Student: The target is a SAM-dependent methyltransferase from Legionella, possibly a single domain of it.

Target sequence: MNINAEFFEMMYQNNPDPWRFASNAYELNRYEKICDIVRNQRPHYIFEAGCSIGILTEKLAQIAQFVEAIDISHTAATIAQKRCHALANVKIQCDSLSNYVANPNTDLFILSEIGYYFYPEEWENIIKKILISKTSSFHLLASHWLGTSSDHILSADEVHSIICSLNVFQLKRSVRTKDFRLDYWEKNND

Starting binder sequence: MKKEKRQKENAKKMFLNFLEDYMNDELVQLVKELLKKGDKEGLEEIEKAFIEAFKELYKEEAKWLTEEDLKEVWEEYVKEVAKN

Here is the predicted structure of the unmutated complex.
């Protein structure tokens, strides 16, 4: 069964921080690894899919010139907008990754904790849409929890393997802890 | 041709990063001691354990690497460990 906007919206309406993202040691450790990579590469324009309540988004805004973020939950996106309201370089919208077209100037795509909700063909098509939309070089970062959940269609490893299977990305960094897998790729447009 | 080379290079880097992530300080010290003693059998036991773990965790990516490829990455890692 595929997870949709209605499921996430209900979760956030019942509990504005249902996962305790602000205080969760798992998320803080993962965010630190993401930010270390982003800081070293110094991207100009970041697109973040699945921004939730904006904790990572706020951190990314301290590093990049521009951050564009989406979440499928209206409640989560509203909380993220409130969190980031003082940050002139952040744009947050409620939208689905399947339908969204990121700014063509995006040089780093962050796909975090989102890929395992898609069927394999949907996930592959999302990555292909990014590839088709980009004529300049860019980077892709994916980070996914390694645990098992009944609402996950794909495992984290399956999500990342679909990206690898397209065979158009050069791996720059792979991180694995007991809790998550993070891969960071470069797409050179020759 | 470039695509086959890219898959192999990516998988090699993934295995190297896996070693860097999972080799704790205690194992690093053990590898250094085995190198100092010239204990090839002990080093080979650790190598095989990590290769087996990588193959199990990264099933799809590991398909691009031969046993020689995996050993080459292991030896490169051990060489870096030996440098201090």
């Amino acid at each position: 069964m595929n997870i949709n906007a209605e499921f996430f919206e209900m979760m956030y309406q019942n509990n504005p921080d249902p996962w305790r993202f602000a205080s969760n040691a798992y998320e803080l450790n993962r965010y630190e690894k993401i930010c270390d990579i982003v800081r070293n590469q110094r991207p100009h324009y970041i697109f973040e899919a699945g921004c939730s309540i904006g904790i990572l988004t706020e951190k990314l805004a301290q590093i990049a010139q521009f951050v564009e973020a989406i979440d499928i939950s209206h409640t989560a996106a509203t909380i993220a907008q409130k969190r980031c309201h003082a940050l002139a370089n952040v744009k947050i919208q409620c939208d689905s990754l399947s339908n969204y077209v990121a700014n063509p100037n995006t040089d780093l795509f962050i796909l975090s904790e989102i890929g395992y909700y898609f069927y394999p063909e949907e996930w592959e098509n999302i990555i292909k849409k990014i590839l088709i939309s980009k004529t300049s070089s860019f980077h892709l970062l994916a980070s996914h929890w390694l645990g098992t959940s009944s609402d996950h269609i794909l495992s984290a490893d399956e999500v990342h393997s679909i990206i690898c299977s397209l065979n158009v990305f050069q791996l720059k960094r792979s991180v694995r802890t007991k809790d998550f897998r993070l891969d960071y790729w470069e797409k050179n447009n020759d | 041709m470039k695509k086959e080379k890219r898959q192999k290079e990516n998988a090699k880097k993934m295995f190297l990063n896996f070693l860097e992530d999972y080799m704790n300080d205690e194992l690093v010290q053990l590898v250094k001691e085995l190198l100092k003693k010239g204990d090839k059998e002990g080093l080979e036991e650790i190598e095989k354990a990590f290769i087996e773990a990588f193959k199990e965790l990264y099933k799809e990516e590991a398909k691009w690497l031969t046993e020689e490829d995996l050993k080459e990455v292991w030896e490169e890692y051990v060489k870096e460990v030996a440098k201090n």

How does this minibinder sit?

Tutor: All the structures and effects on binding here come from computer prediction, not from experiments. The binder's first helix lies along the target's stretch from Asn167 to Thr177, where Arg6, Asn10, Asn17, Asp21 and Tyr22 hydrogen-bond to target backbone. Binder Leu57 and Tyr58 rest against target Arg176. In the fourth helix, Glu60 touches target Ser161, while Glu61 hydrogen-bonds to that serine and forms a salt bridge with target Arg181. Each step makes swaps in the template, the best binder so far, and is compared with it.

Student: What happens with N10E and Y58I?

Tutor: The pair ranks far lower, with no reliable placement on the target. In the template, Asn10 hydrogen-bonds to target Gln170 and the backbone of Phe169 and Leu171. Glutamate cannot donate hydrogen bonds as that amide does, and isoleucine lacks the ring Tyr58 lays against target Arg176 and Arg181. Either change could be responsible.

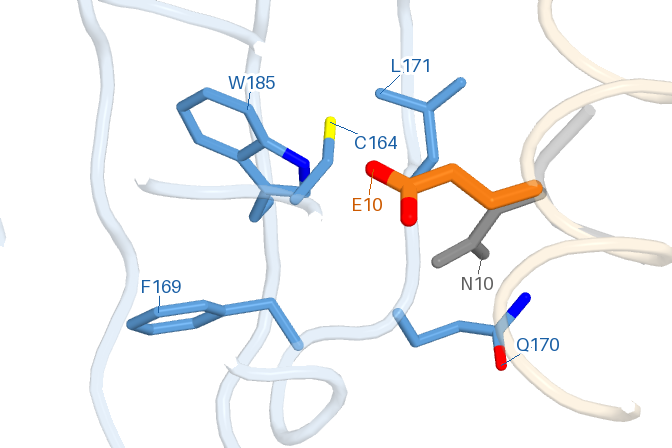
N10E overlaid on the template's pose near target Phe169, Gln170 and Leu171, with the old side chain gray, the new one orange and target residues blue. Here and below, any dashes link polar atoms that lie close in one sampled model; the discussion ignores those that don't recur across predictions.

Student: And Y22N with Y58F?

Tutor: Predicted binding is much weaker, and the binder's position becomes uncertain. Tyr22 normally leans on target Arg176 and bonds to the Thr177 backbone, a reach asparagine probably lacks. Phe58 keeps the ring and sheds only a hydroxyl, but we cannot assume that is harmless.

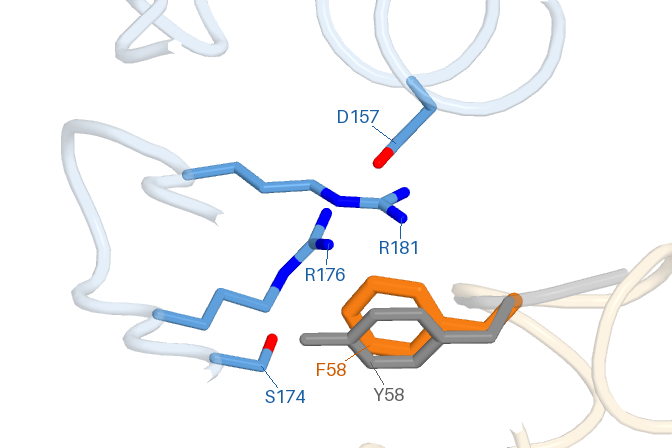
Y58F overlaid on the template's pose, with target Asp157, Ser174, Arg176 and Arg181.

Student: What about E9L and M14E?

Tutor: That is a large predicted loss, again without a trustworthy pose. Glu9 only grazes target Gln170, whereas Met14 sits against target Leu171. Putting a charge on that hydrophobic contact is the likelier problem, though the swaps are not tested separately.

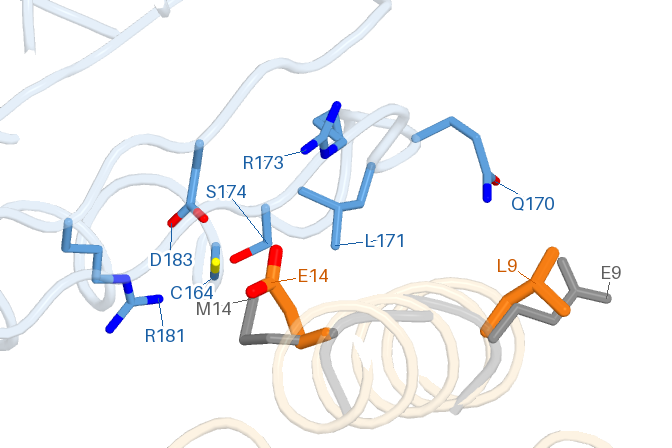
M14E and E9L overlaid on the template's pose, with target residues including Gln170 and Leu171.

Student: How do Q7Y and E61S fare?

Tutor: They rank far worse, and no dependable complex emerges. Gln7 lies against target Asn167, where a bulky ring may fit poorly. Serine at 61 is short and uncharged, so it cannot keep the salt bridge to target Arg181.

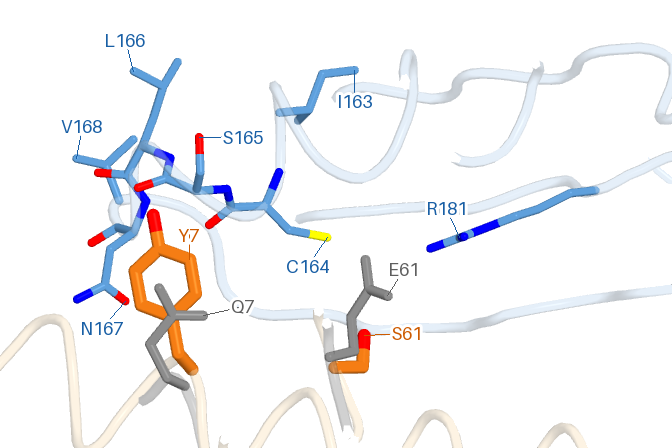
Q7Y and E61S overlaid on the template's pose, with target residues including Asn167 and Arg181.

Student: Suppose we take R6Y and E61T.

Tutor: These are predicted to be very harmful, and the binder moves to a different pose. Arg6 gives up target Asn167 and Val168, and its replacement bonds to the backbone of target Ala88. Thr61 merely brushes target Gln62. Losing anchors on two helices may be what releases the original site.

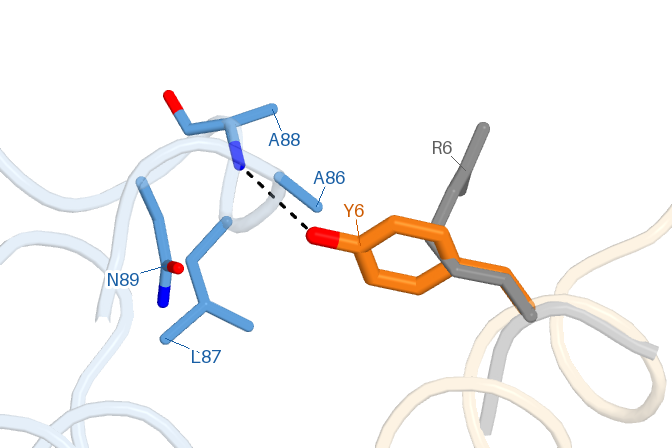
R6Y with the old binder laid onto the new pose, beside target Ala86, Leu87, Ala88 and Asn89.

Student: What do Q7R and L57F do?

Tutor: This design ranks higher and becomes the template. Arg7 keeps the contact with target Asn167 and adds a hydrogen bond to the Ser165 backbone, plausibly thanks to its longer reach. Phe57 meets target Arg176 as leucine did, now with a flat ring that suits arginine's flat, charged end. Binder Glu61 also settles against target Ser161 and Cys164, and binder Trp64 against Cys164. The credit belongs to the pair.

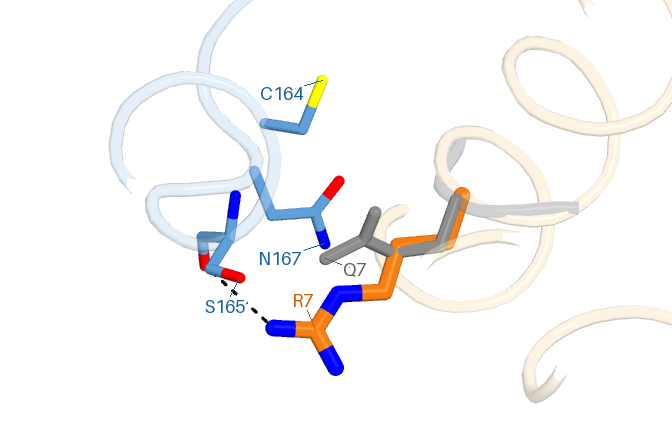
Q7R beside target Cys164, Ser165 and Asn167.

Student: Then K13L and E60H?

Tutor: They bring a predicted gain, and both are carried into the template. Leu13 touches target Leu171 and Lys172, just as lysine did, but it may suit the leucine better and removes a positive charge near the target's lysine. His60 keeps the contact with target Ser161, while binder Glu61 loses its hold on that serine. No new contact explains the gain, so the chemistry is an inference.

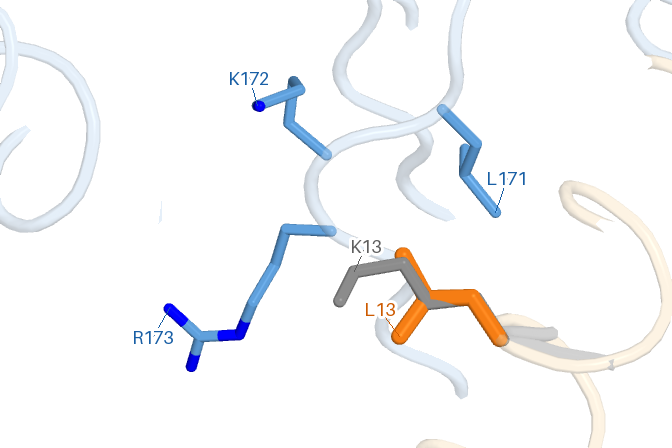
K13L beside target Leu171, Lys172 and Arg173.

Student: Where do L13Y and N17R land?

Tutor: They rank far lower. Tyr13 actually adds contact with target Arg173 and a bond to the Lys172 backbone. But Arg17 hardly reaches target Ser174, whose backbone Asn17 bonded. Binder Arg6, Arg7 and Asn10 also lose hydrogen bonds, although the backbone of Arg7 gains one to target Asn167. The larger side chains may push the helix out of alignment.

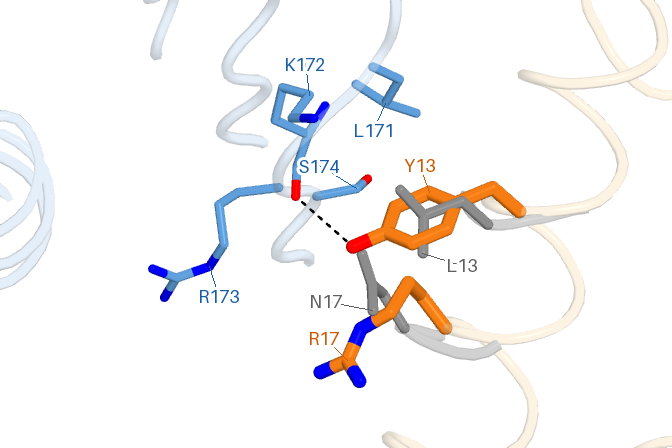
L13Y and N17R beside target Leu171, Lys172, Arg173 and Ser174.

Student: What is the effect of K3Y and N10T?

Tutor: Predicted binding is far weaker. Lys3 bonded to target Asn167 through its own backbone, and Tyr3 makes no lasting contact. Thr10 still touches target Leu171, but the asparagine's hydrogen bonds are gone. Threonine is polar too, so the amide's particular shape and reach may matter.

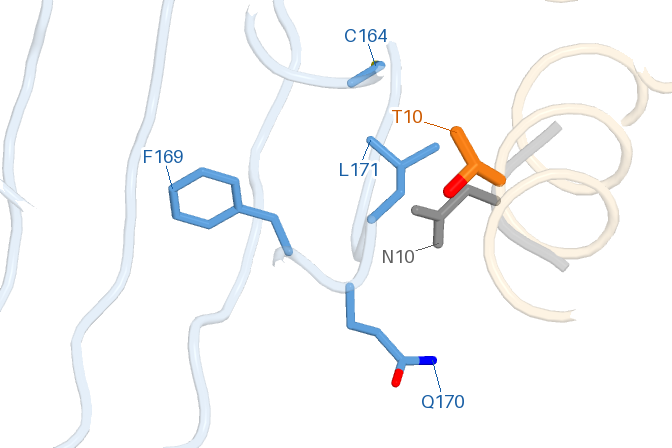
N10T beside target Cys164, Phe169, Gln170 and Leu171.

Student: How about R6I with E61F?

Tutor: That combination ranks much worse, with no convincing pose. Isoleucine cannot supply the hydrogen bond from Arg6 to the target's Asn167 backbone. Phenylalanine might cover target Cys164, which Glu61 touches, but offers no charge for Arg181.

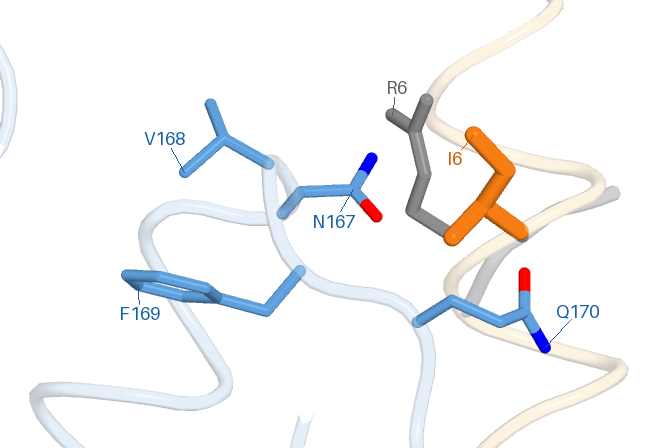
R6I overlaid on the template's pose, with target Asn167, Val168, Phe169 and Gln170.

Student: And L13F with E61I?

Tutor: The predicted loss is large, and the placement is unreliable. A ring at 13 may be too bulky against target Leu171 and Lys172, and Ile61 abandons the Arg181 salt bridge. Serine, threonine, phenylalanine and isoleucine at 61 all appear in much poorer designs. That suggests the charge matters, though each comes with another swap.

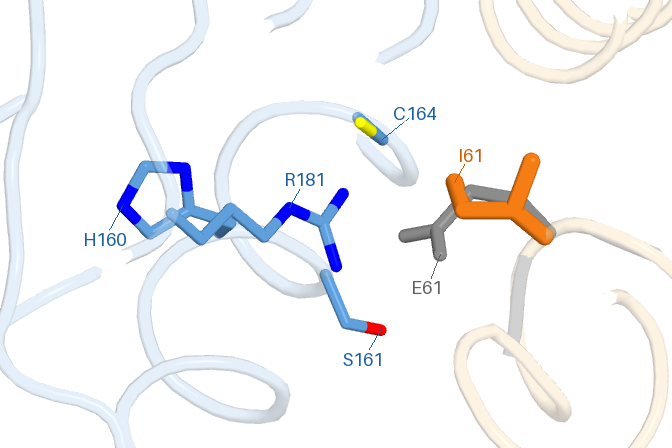
E61I overlaid on the template's pose, with target His160, Ser161, Cys164 and Arg181.

Student: What comes of D21R and F57W?

Tutor: Together they are predicted to be very harmful, leaving the pose unresolved. Asp21 bonds to the backbone of target Arg176, and arginine would put a positive charge beside that positive residue. Phe57 by now both rests on Arg176 and bonds to it through its own backbone, a fit that the larger tryptophan could disturb.

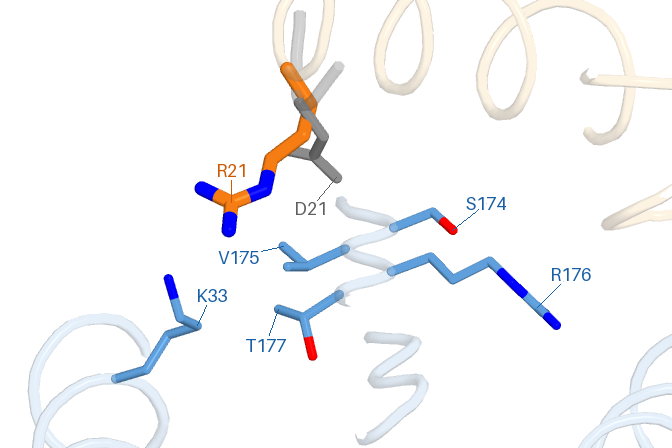
D21R with target Lys33, Ser174, Val175, Arg176 and Thr177.

Student: What about M14L and F57Q?

Tutor: They rank far below the template. Leu14 still touches target Leu171 and Gln57 still touches Arg176, but its backbone hydrogen bond is gone. Binder Asp21 loses its bond to Arg176, and Asn10 and Asn17 loosen from target Gln170 and Ser174. A new bond from the Arg7 backbone to target Asn167 does not compensate. Even modest changes in shape may shift the helix.

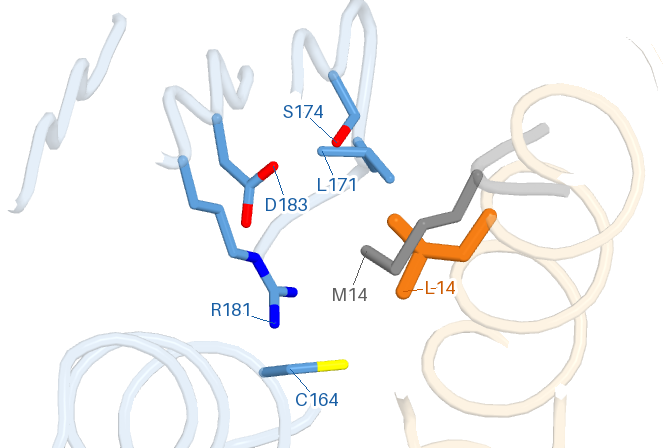
M14L beside target Cys164, Leu171, Ser174, Arg181 and Asp183.

Student: How do E9Y and Y58R compare?

Tutor: Predicted binding is much weaker, despite new contacts. Tyr9 lies against target Gln170, and binder His60 bonds to Ser161. Arg58 bonds to target Ser174 and forms a salt bridge with Asp183, but it also sits close to Arg176 and Arg181, where repulsion may outweigh those additions. Meanwhile binder Asn10 loses its bond to Gln170, Phe57 its packing against Arg176, and Glu61 its contact with Cys164.

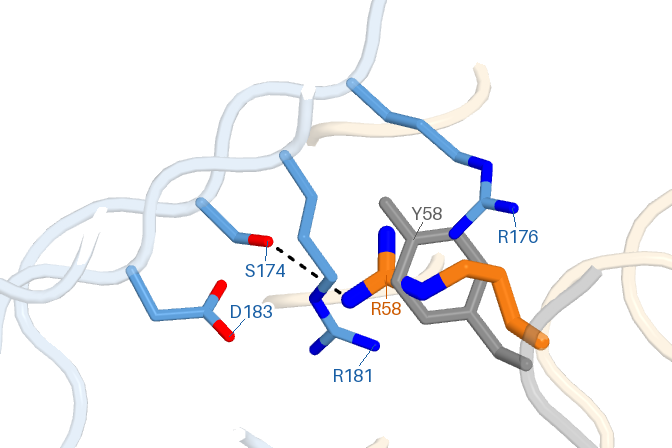
Y58R beside target Ser174, Arg176, Arg181 and Asp183.

Student: And N10V with N17E?

Tutor: This pair ranks far worse and yields no credible pose. Valine's side chain cannot hydrogen-bond to target Phe169, Gln170 or Leu171, and glutamate is longer than Asn17 and lacks its donor group for the Ser174 backbone. Both swaps remove amides that probably keep the helix aligned.

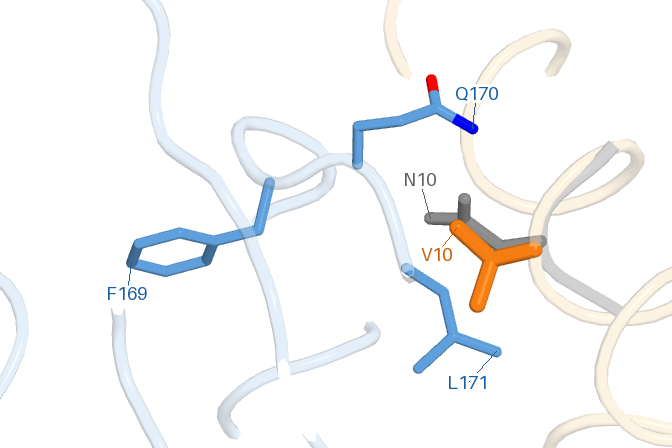
N10V overlaid on the template's pose, with target Phe169, Gln170 and Leu171.

Student: Which design is best overall, then?

Tutor: The one carrying Q7R, K13L, L57F and E60H. It ranks far higher than the start, and its interface is predicted with confidence.

Its sequence is: MKKEKRRKENAKLMFLNFLEDYMNDELVQLVKELLKKGDKEGLEEIEKAFIEAFKEFYKHEAKWLTEEDLKEVWEEYVKEVAKN

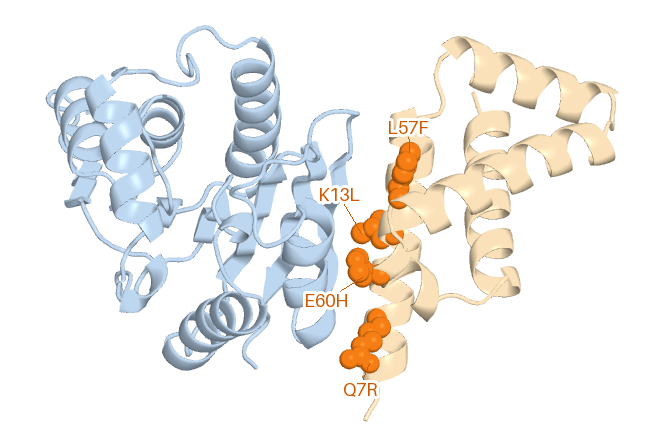
The whole final complex, with the target pale blue, the binder pale orange and the side chains that differ from the start as orange spheres.

Student: So what does this target want from a binder?

Tutor: The predictions favor a helix that hydrogen-bonds along the target's exposed backbone: binder Arg6 and Arg7 near target Asn167 and Ser165, Asn10 at Phe169 and Leu171, Asn17 at Ser174, and Asp21 at Arg176. They favor moderately sized hydrophobic side chains, Leu13 and Met14, over target Leu171. Target Arg176 is best served by the rings of binder Tyr22, Phe57 and Tyr58, while His60 rests on target Ser161 and an acid at 61 pairs with Arg181.

They disfavor designs that lose the asparagines or that acid, put rings at 13 or a charge at 14, or bring positive charge close to the target's arginines. Since the swaps all come in pairs, each single-position preference remains an inference.